The target was a thioredoxin family protein from Actinomycetes.

Target sequence: MAVDSQMVELGTPAPDFTLPSVTTGEQVSLKDFDDAPALLVVFLSNHCPYVRHLESQLGTVTANLARVGLATVAISSNDVINYPEDAPERLVDQIGRAGFVFPYLYDASQEAARAYRAACTPDFFLYDRGRLLAYRGAMRSGGSP

Starting minibinder sequence: QNIEIFLYKREIRYYEDRLRRVLERVKRNGDSDDTDREIARILAKLIFLRFRLEELEEEEERERERAQ

Folding the sequences together gives this model.
Amino acid sequence: MAVDSQMVELGTPAPDFTLPSVTTGEQVSLKDFDDAPALLVVFLSNHCPYVRHLESQLGTVTANLARVGLATVAISSNDVINYPEDAPERLVDQIGRAGFVFPYLYDASQEAARAYRAACTPDFFLYDRGRLLAYRGAMRSGGSP
Amino acid sequence: QNIEIFLYKREIRYYEDRLRRVLERVKRNGDSDDTDREIARILAKLIFLRFRLEELEEEEERERERAQ
């Protein structure tokens, strides 16, 4: 873990996005979450074994924390030609399997992944009310945060 | 393992109580950079603790089923 890179990234404003929901096709933007006192932006994929391992836990944890004001939005940025299991219809399958109750967005151009500097899946970006980065990390089975 | 689950539940309660108190201060006094950061920090901790608790409870359930 690179402690220096985490220190440089804290306090960074959340990059904007406007991306389609895989379930509804509607465009979802960063501003749609303006009322939330905290926003978790998480980069996910359907094919990733680390994501597969924690996905039901993620569904449960984010649903529980929504009650205290945490909004969550997930983004998949993988190239579906190279990763057909990450096509939007496969992400819909994942939503049902994992019990996700947050919007899951499709970043076909990978512009959001580049703007956030997302490096892996899962990759968690937690933003405060002012949308300044308060925490960044990845979560894996058996690992520390 | 039962002791680990107990300790995580206690720590979650501690941070949930802290969050409630900060949110009450915000209602009285309004938002500030300090309270915004504190809320996000508490939520980051709660995310981690709840992931660990879910993992431990699943492990305990699997062990109980194997012992049956």

All structures were predicted, and every statement about binding rests on computed assessments of those structures rather than on measurement.

Round 1 made the substitution L46M in the starting design, and it was predicted to be damaging. Leu46, in the binder's second helix, had rested against target Leu65, whereas the variant could not be placed reliably on the target. Methionine is also hydrophobic but is unbranched and more flexible, so leucine's shape may have mattered here.

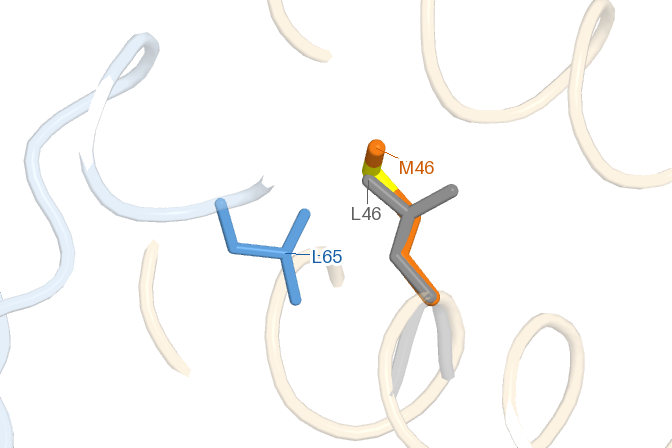
L46M beside target Leu65, with the old side chain in gray, the new one in orange and target residues in blue. In every panel, a dashed line is a polar contact in that particular model; the text goes by what most predictions agree on, which may be fewer bonds.

Round 2 tried L46R at the same position, with a strongly damaging predicted effect. Again no dependable binding mode emerged. A charged group probably suited the neighborhood of target Leu65 even less than methionine had, and the starting design remained the running best.

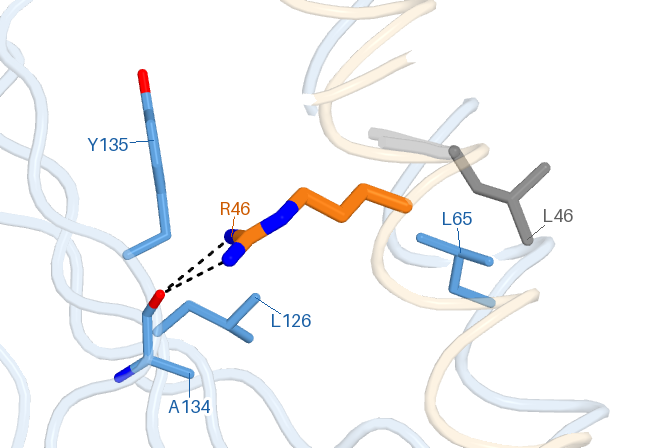
L46R with target Leu65, Leu126, Ala134 and Tyr135.

In round 3, L43W was predicted to be severely damaging. Leu43, in the binder's second helix, had only grazed target Ala38, Leu65, Val68 and Leu126. The broad indole of tryptophan may have been the wrong shape for this space, although the modelled complex was too uncertain to establish a clash.

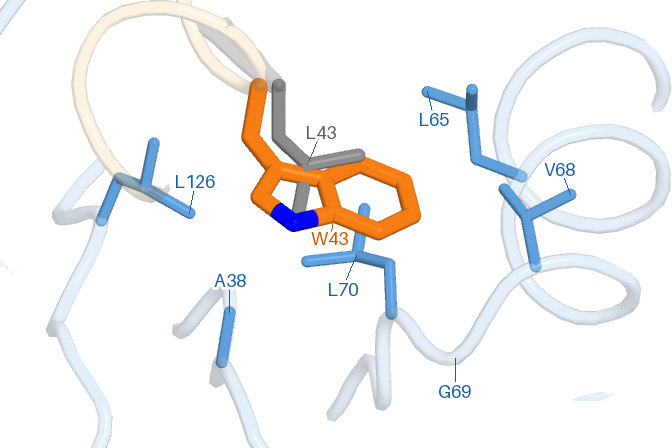
L43W among target Ala38, Leu65, Val68, Gly69, Leu70 and Leu126.

Round 4 introduced L23R in the binder's first helix, and the prediction was strongly advantageous. Leu23 had scarcely reached target Val68, but the longer arginine lay against it. Elsewhere, binder Ala44 met target Pro145, binder Lys45 hydrogen-bonded to target Ser144 and binder Ile47 reached target Met139, while binder Phe51 lost contact with target Val61. These distant changes suggested that the binder had settled differently as a whole. The variant became the running best.

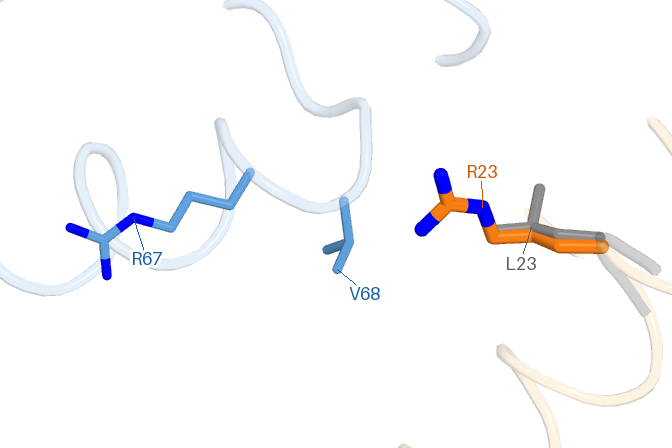
L23R next to target Arg67 and Val68.

R37N, tested in round 5, was predicted to be highly damaging. Arg37, in the binder's second helix, had made only marginal contact with target Asp128, yet the variant had no reliable placement. That slight contact did not explain the result. Loss of a positive charge near the aspartate, or asparagine's weaker tendency to form a helix, may have contributed.

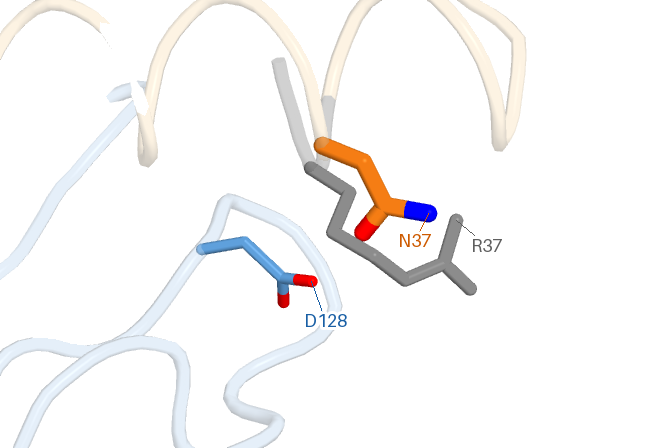
R37N near target Asp128.

Round 6 examined E54Q, which was predicted to be tolerated, with little net change. Glu54, late in the binder's second helix, had lain against target Gln57 and Thr60, and glutamine kept only the Gln57 contact. Binder Ile47 and Phe51 gained contact with target Val61, and binder Phe48 with target Met139. The negative charge appeared dispensable, but the substitution was not carried forward.

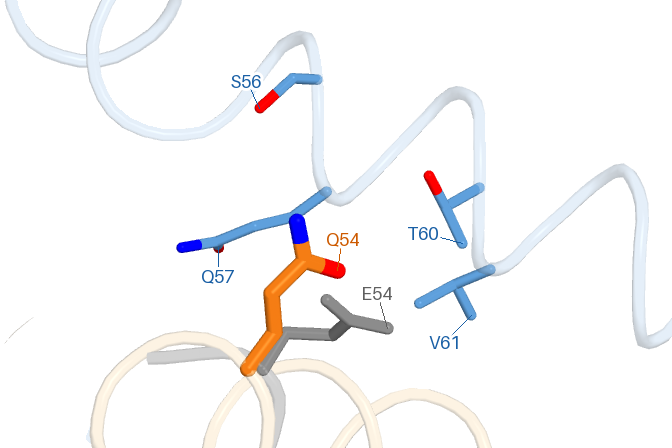
E54Q with target Ser56, Gln57, Thr60 and Val61.

In round 7, D36G was predicted to be damaging. Asp36, early in the binder's second helix, had leaned on target Arg129 and formed a salt bridge with it, whereas glycine merely brushed target Asp128. The contacts of binder Ala44 and Lys45 with target Pro145 and Ser144 also disappeared, although binder Glu55 gained a hydrogen bond to target Ser141. Glycine probably cost both side-chain contact and helix stability, and Asp36 was retained.

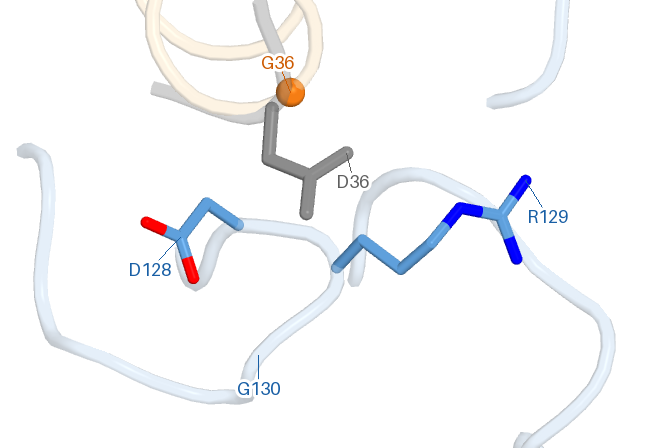
D36G beside target Asp128, Arg129 and Gly130.

The substitution in round 8 was D31S, and its predicted effect was neutral. Asp31, in the loop between the binder's helices, had also formed a salt bridge with target Arg129. Serine made no persistent contact with the target, while binder Phe48 gained one with target Met139. This ion pair seemed to contribute little, as is common where water competes for the charges. The running best was unchanged.

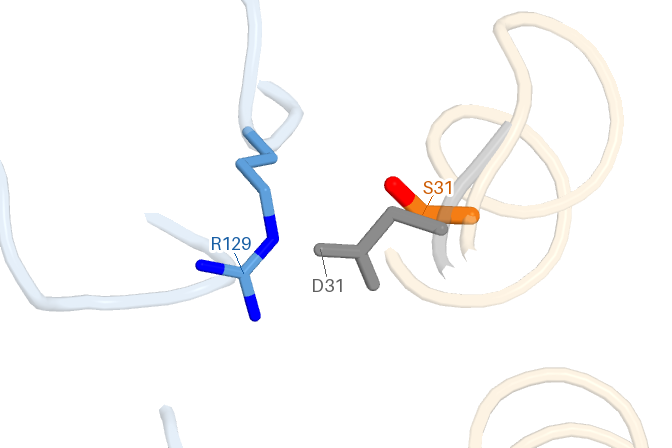
D31S and target Arg129.

Round 9 brought A40Q, predicted to be very damaging. Ala40, in the binder's second helix, had sat against target Asp128, and with glutamine the binder's position became uncertain. An alanine in direct contact implies a close approach of the helix, which probably left too little room for a longer side chain.

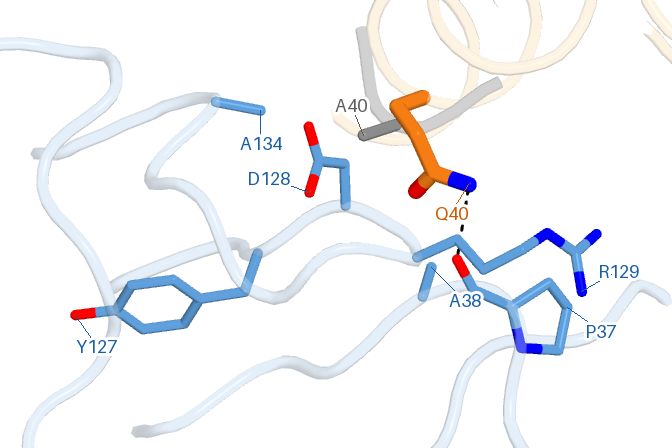
A40Q with target Pro37, Ala38, Tyr127, Asp128, Arg129 and Ala134.

For round 10, R50H was predicted to be tolerated. Arg50, in the binder's second helix, had lain across target Val61 and Leu65, and the shorter histidine touched only Val61. Binder Leu43 picked up target Leu70 and binder Phe48 picked up target Met139, perhaps offsetting the loss. With no clear gain, Arg50 stayed.

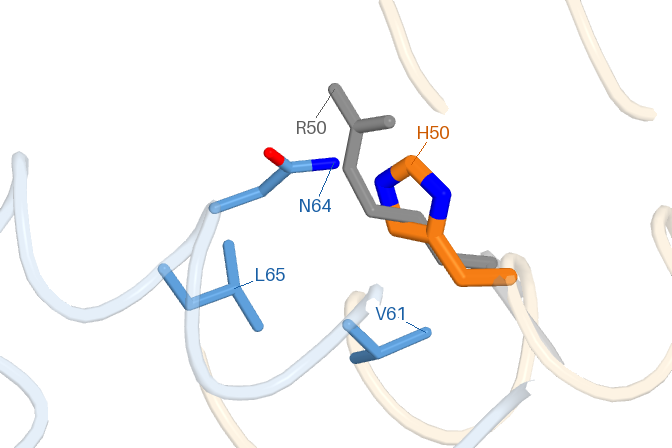
R50H along target Val61, Asn64 and Leu65.

Round 11 made I47L, which was predicted to be advantageous. Ile47, in the middle of the binder's second helix, had contacted target Leu65, Leu70 and Met139. Leucine kept Leu65 and Met139 but exchanged the loop residue Leu70 for Leu40, on a target strand. Binder Phe48 gained target Met139 and binder Phe51 regained target Val61, while binder Arg23 and Leu46 no longer rested against target Val68 and Leu65, respectively.

Leucine has the same volume as isoleucine but branches farther from the backbone and favors a helix more, so it plausibly fitted this hydrophobic hollow better. The design carrying L23R and I47L became the running best.

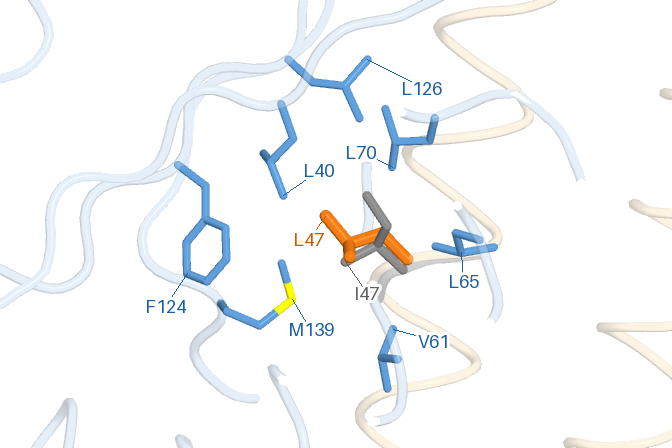
I47L among target Leu40, Val61, Leu65, Leu70, Phe124, Leu126 and Met139.

In round 12, D36N was predicted to be tolerated. Binder Asp36 had touched target Asp128 and Arg129, and asparagine remained against Arg129 without the salt bridge. Taken with the glycine result, this suggested that having a side chain of about this size mattered more than its charge. The substitution was not adopted.

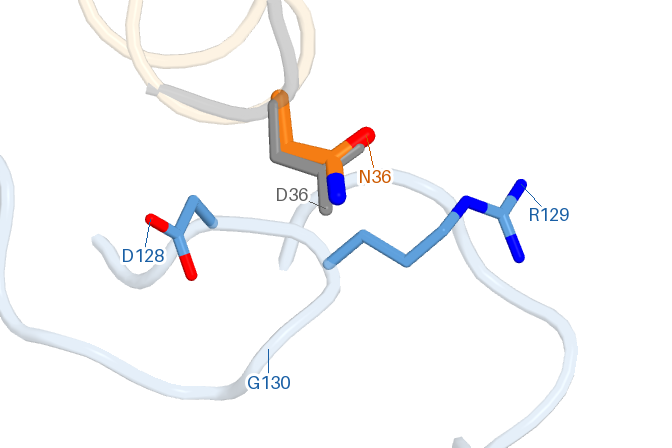
D36N beside target Asp128, Arg129 and Gly130.

L43Y followed in round 13 and was predicted to be neutral. Binder Leu43 had contacted target Leu70. Tyrosine spread over target Pro37, Ala38, Val68, Gly69, Leu70 and Leu126 and hydrogen-bonded to the Val68 backbone. Binder Leu46 regained target Leu65, and binder Arg50 shifted from that residue to target Asn64. However, the salt bridge from binder Asp36 to target Arg129 was lost, as was the contact of binder Phe48 with target Met139.

The broader footprint thus brought no net benefit, and Leu43 was kept. It also suggested that the earlier tryptophan result reflected shape more than aromatic character, although that variant had been made in a different background.

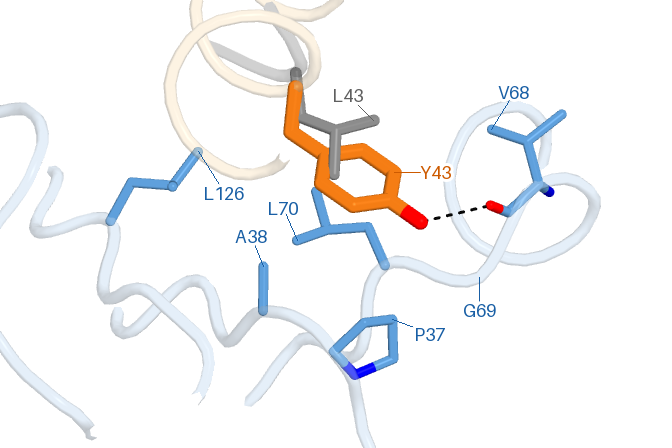
L43Y among target Pro37, Ala38, Val68, Gly69, Leu70 and Leu126.

Round 14 tested L47W, and the predicted effect was damaging. Tryptophan kept the contacts of binder Leu47 with target Leu40, Leu65 and Met139 and extended to target Leu58, Val61, Thr62, Phe124 and Tyr135. Binder Ala44 gained target Leu126, but binder Phe48 lost target Met139 and binder Phe51 lost target Phe124. The large ring appeared to fill the hollow at its neighbors' expense, and Leu47 was retained.

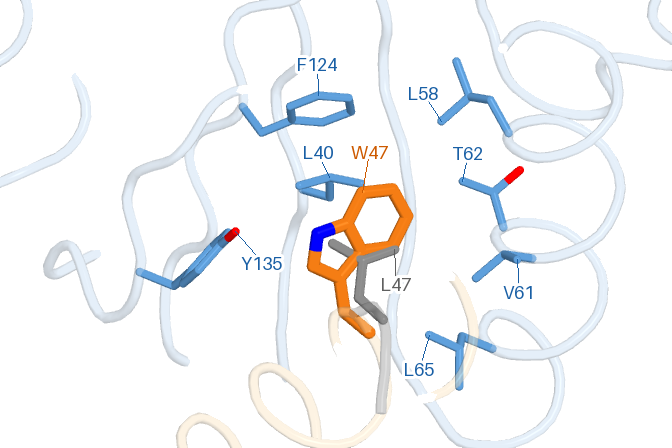
L47W among target Leu40, Leu58, Val61, Thr62, Leu65, Phe124 and Tyr135.

In round 15, the prediction for L43K was severely damaging. Binder Leu43 had rested against target Leu70, but the lysine variant gave no trustworthy complex. This largely nonpolar site had accepted leucine and tyrosine, and it probably offered little to compensate for burying a charged amine.

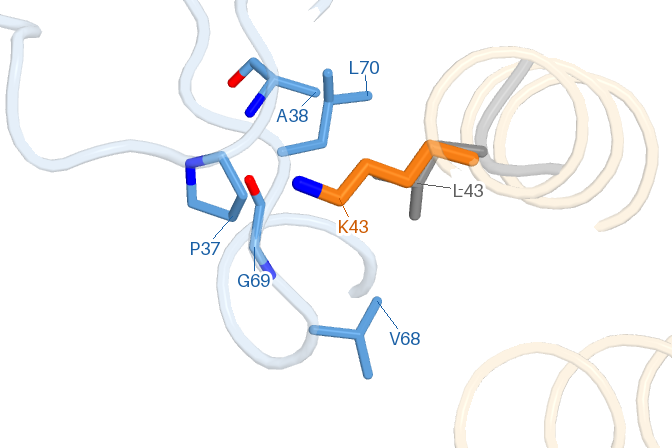
L43K, laid onto the pose of the earlier design, with target Pro37, Ala38, Val68, Gly69 and Leu70.

Round 16 introduced F48H, which was predicted to be tolerated. Phe48, in the binder's second helix, had lain along Met139, Gly143, Ser144 and Pro145 in the target's C-terminal loop. Histidine only skimmed Met139. That so much contact could be lost with so little effect suggested that the loop was a weak anchor for this position. The running best kept Phe48.

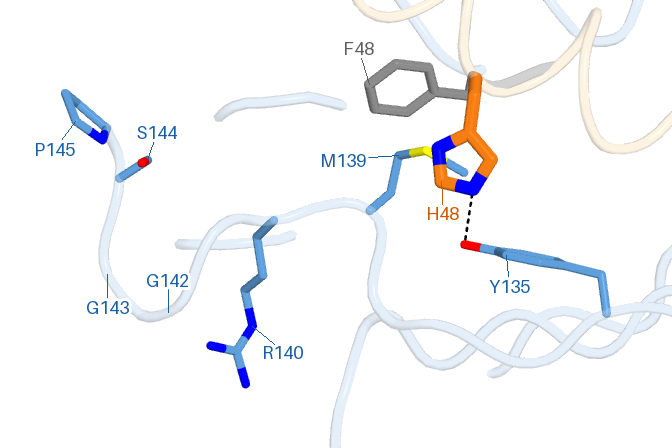
F48H with target Tyr135, Met139, Arg140 and Gly142 to Pro145.

R50E, in round 17, was predicted to be neutral despite reversing the charge. Like binder Arg50, glutamate lay against target Val61 and Leu65, although binder Phe51 lost its contact with Val61. Together with the histidine variant, this implied that the position offered modest nonpolar contact and needed no particular charge. The substitution was not carried forward.

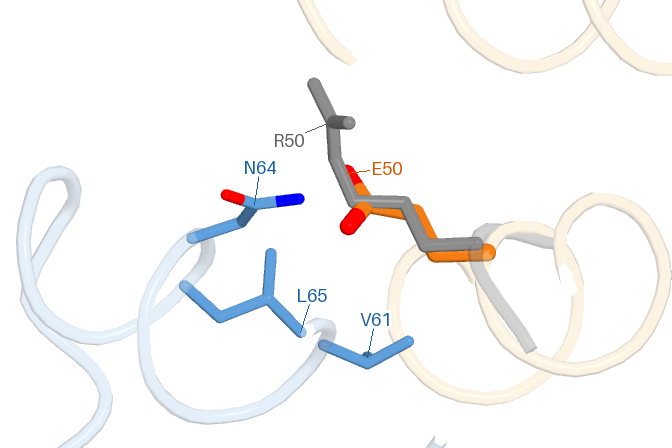
R50E along target Val61, Asn64 and Leu65.

Round 18 repeated E54Q, now with Leu47 in the binder, and it was again predicted to be tolerated. This time glutamine preserved the contacts with both target Gln57 and Thr60. The similarly sized amide evidently served as well as the acid against these uncharged polar residues, and Glu54 stayed.

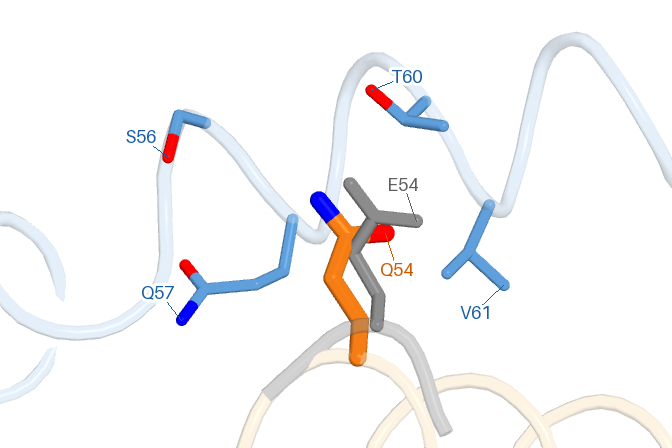
E54Q with target Ser56, Gln57, Thr60 and Val61.

Round 19 made F48K, with a neutral predicted outcome. Lysine gave up the contacts of binder Phe48 with the target's C-terminal loop and lay against target Tyr135 instead. Binder Leu47 and Phe51 both lost target Met139, while binder Arg50 gained target Asn64. As with histidine, the phenyl ring appeared replaceable, but the running best did not change.

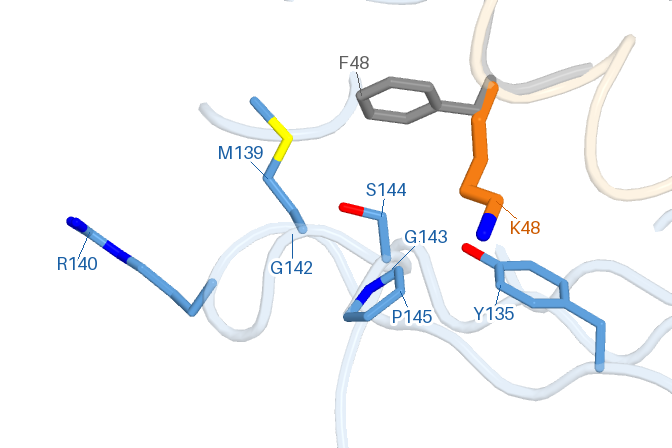
F48K with target Tyr135, Met139, Arg140 and Gly142 to Pro145.

The best design overall carried L23R and I47L. It was predicted to bind far better than the starting design, and its interface was modelled with confidence.

Final minibinder sequence: QNIEIFLYKREIRYYEDRLRRVRERVKRNGDSDDTDREIARILAKLLFLRFRLEELEEEEERERERAQ

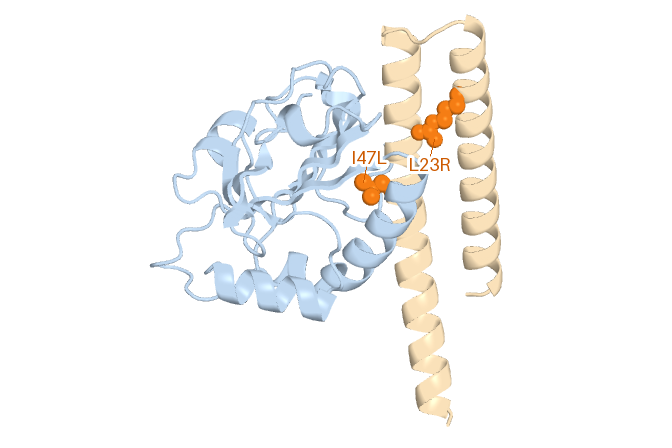
The final complex, with the target in pale blue, the binder in pale orange and the side chains that differ from the start as orange spheres.

Overall, the predictions favored a helix that laid well-fitted hydrophobic side chains into the target surface formed by Leu40, Leu58, Val61, Leu65, Leu70, Phe124 and Met139. On the binder, they preferred leucine at position 47 to isoleucine or tryptophan, leucine at 46 to methionine or arginine, and leucine or tyrosine at 43. Binder Phe51 made extensive contact with this surface but was never substituted, so its importance was inferred from the structure alone.

Around this core, the predictions favored arginine at binder position 23, which hydrogen-bonded to the backbone of target Val68 in the final model. Near target Asp128 and Arg129, they favored a small residue at binder position 40, arginine at 37, and aspartate or asparagine at 36. Binder positions 31, 48, 50 and 54 accepted the changes tried, and neither salt bridge to target Arg129 appeared individually essential. The predictions argued against positive charge at 43 or 46, tryptophan at 43 or 47, glutamine at 40, asparagine at 37 and glycine at 36, and they rewarded fit more than added contact.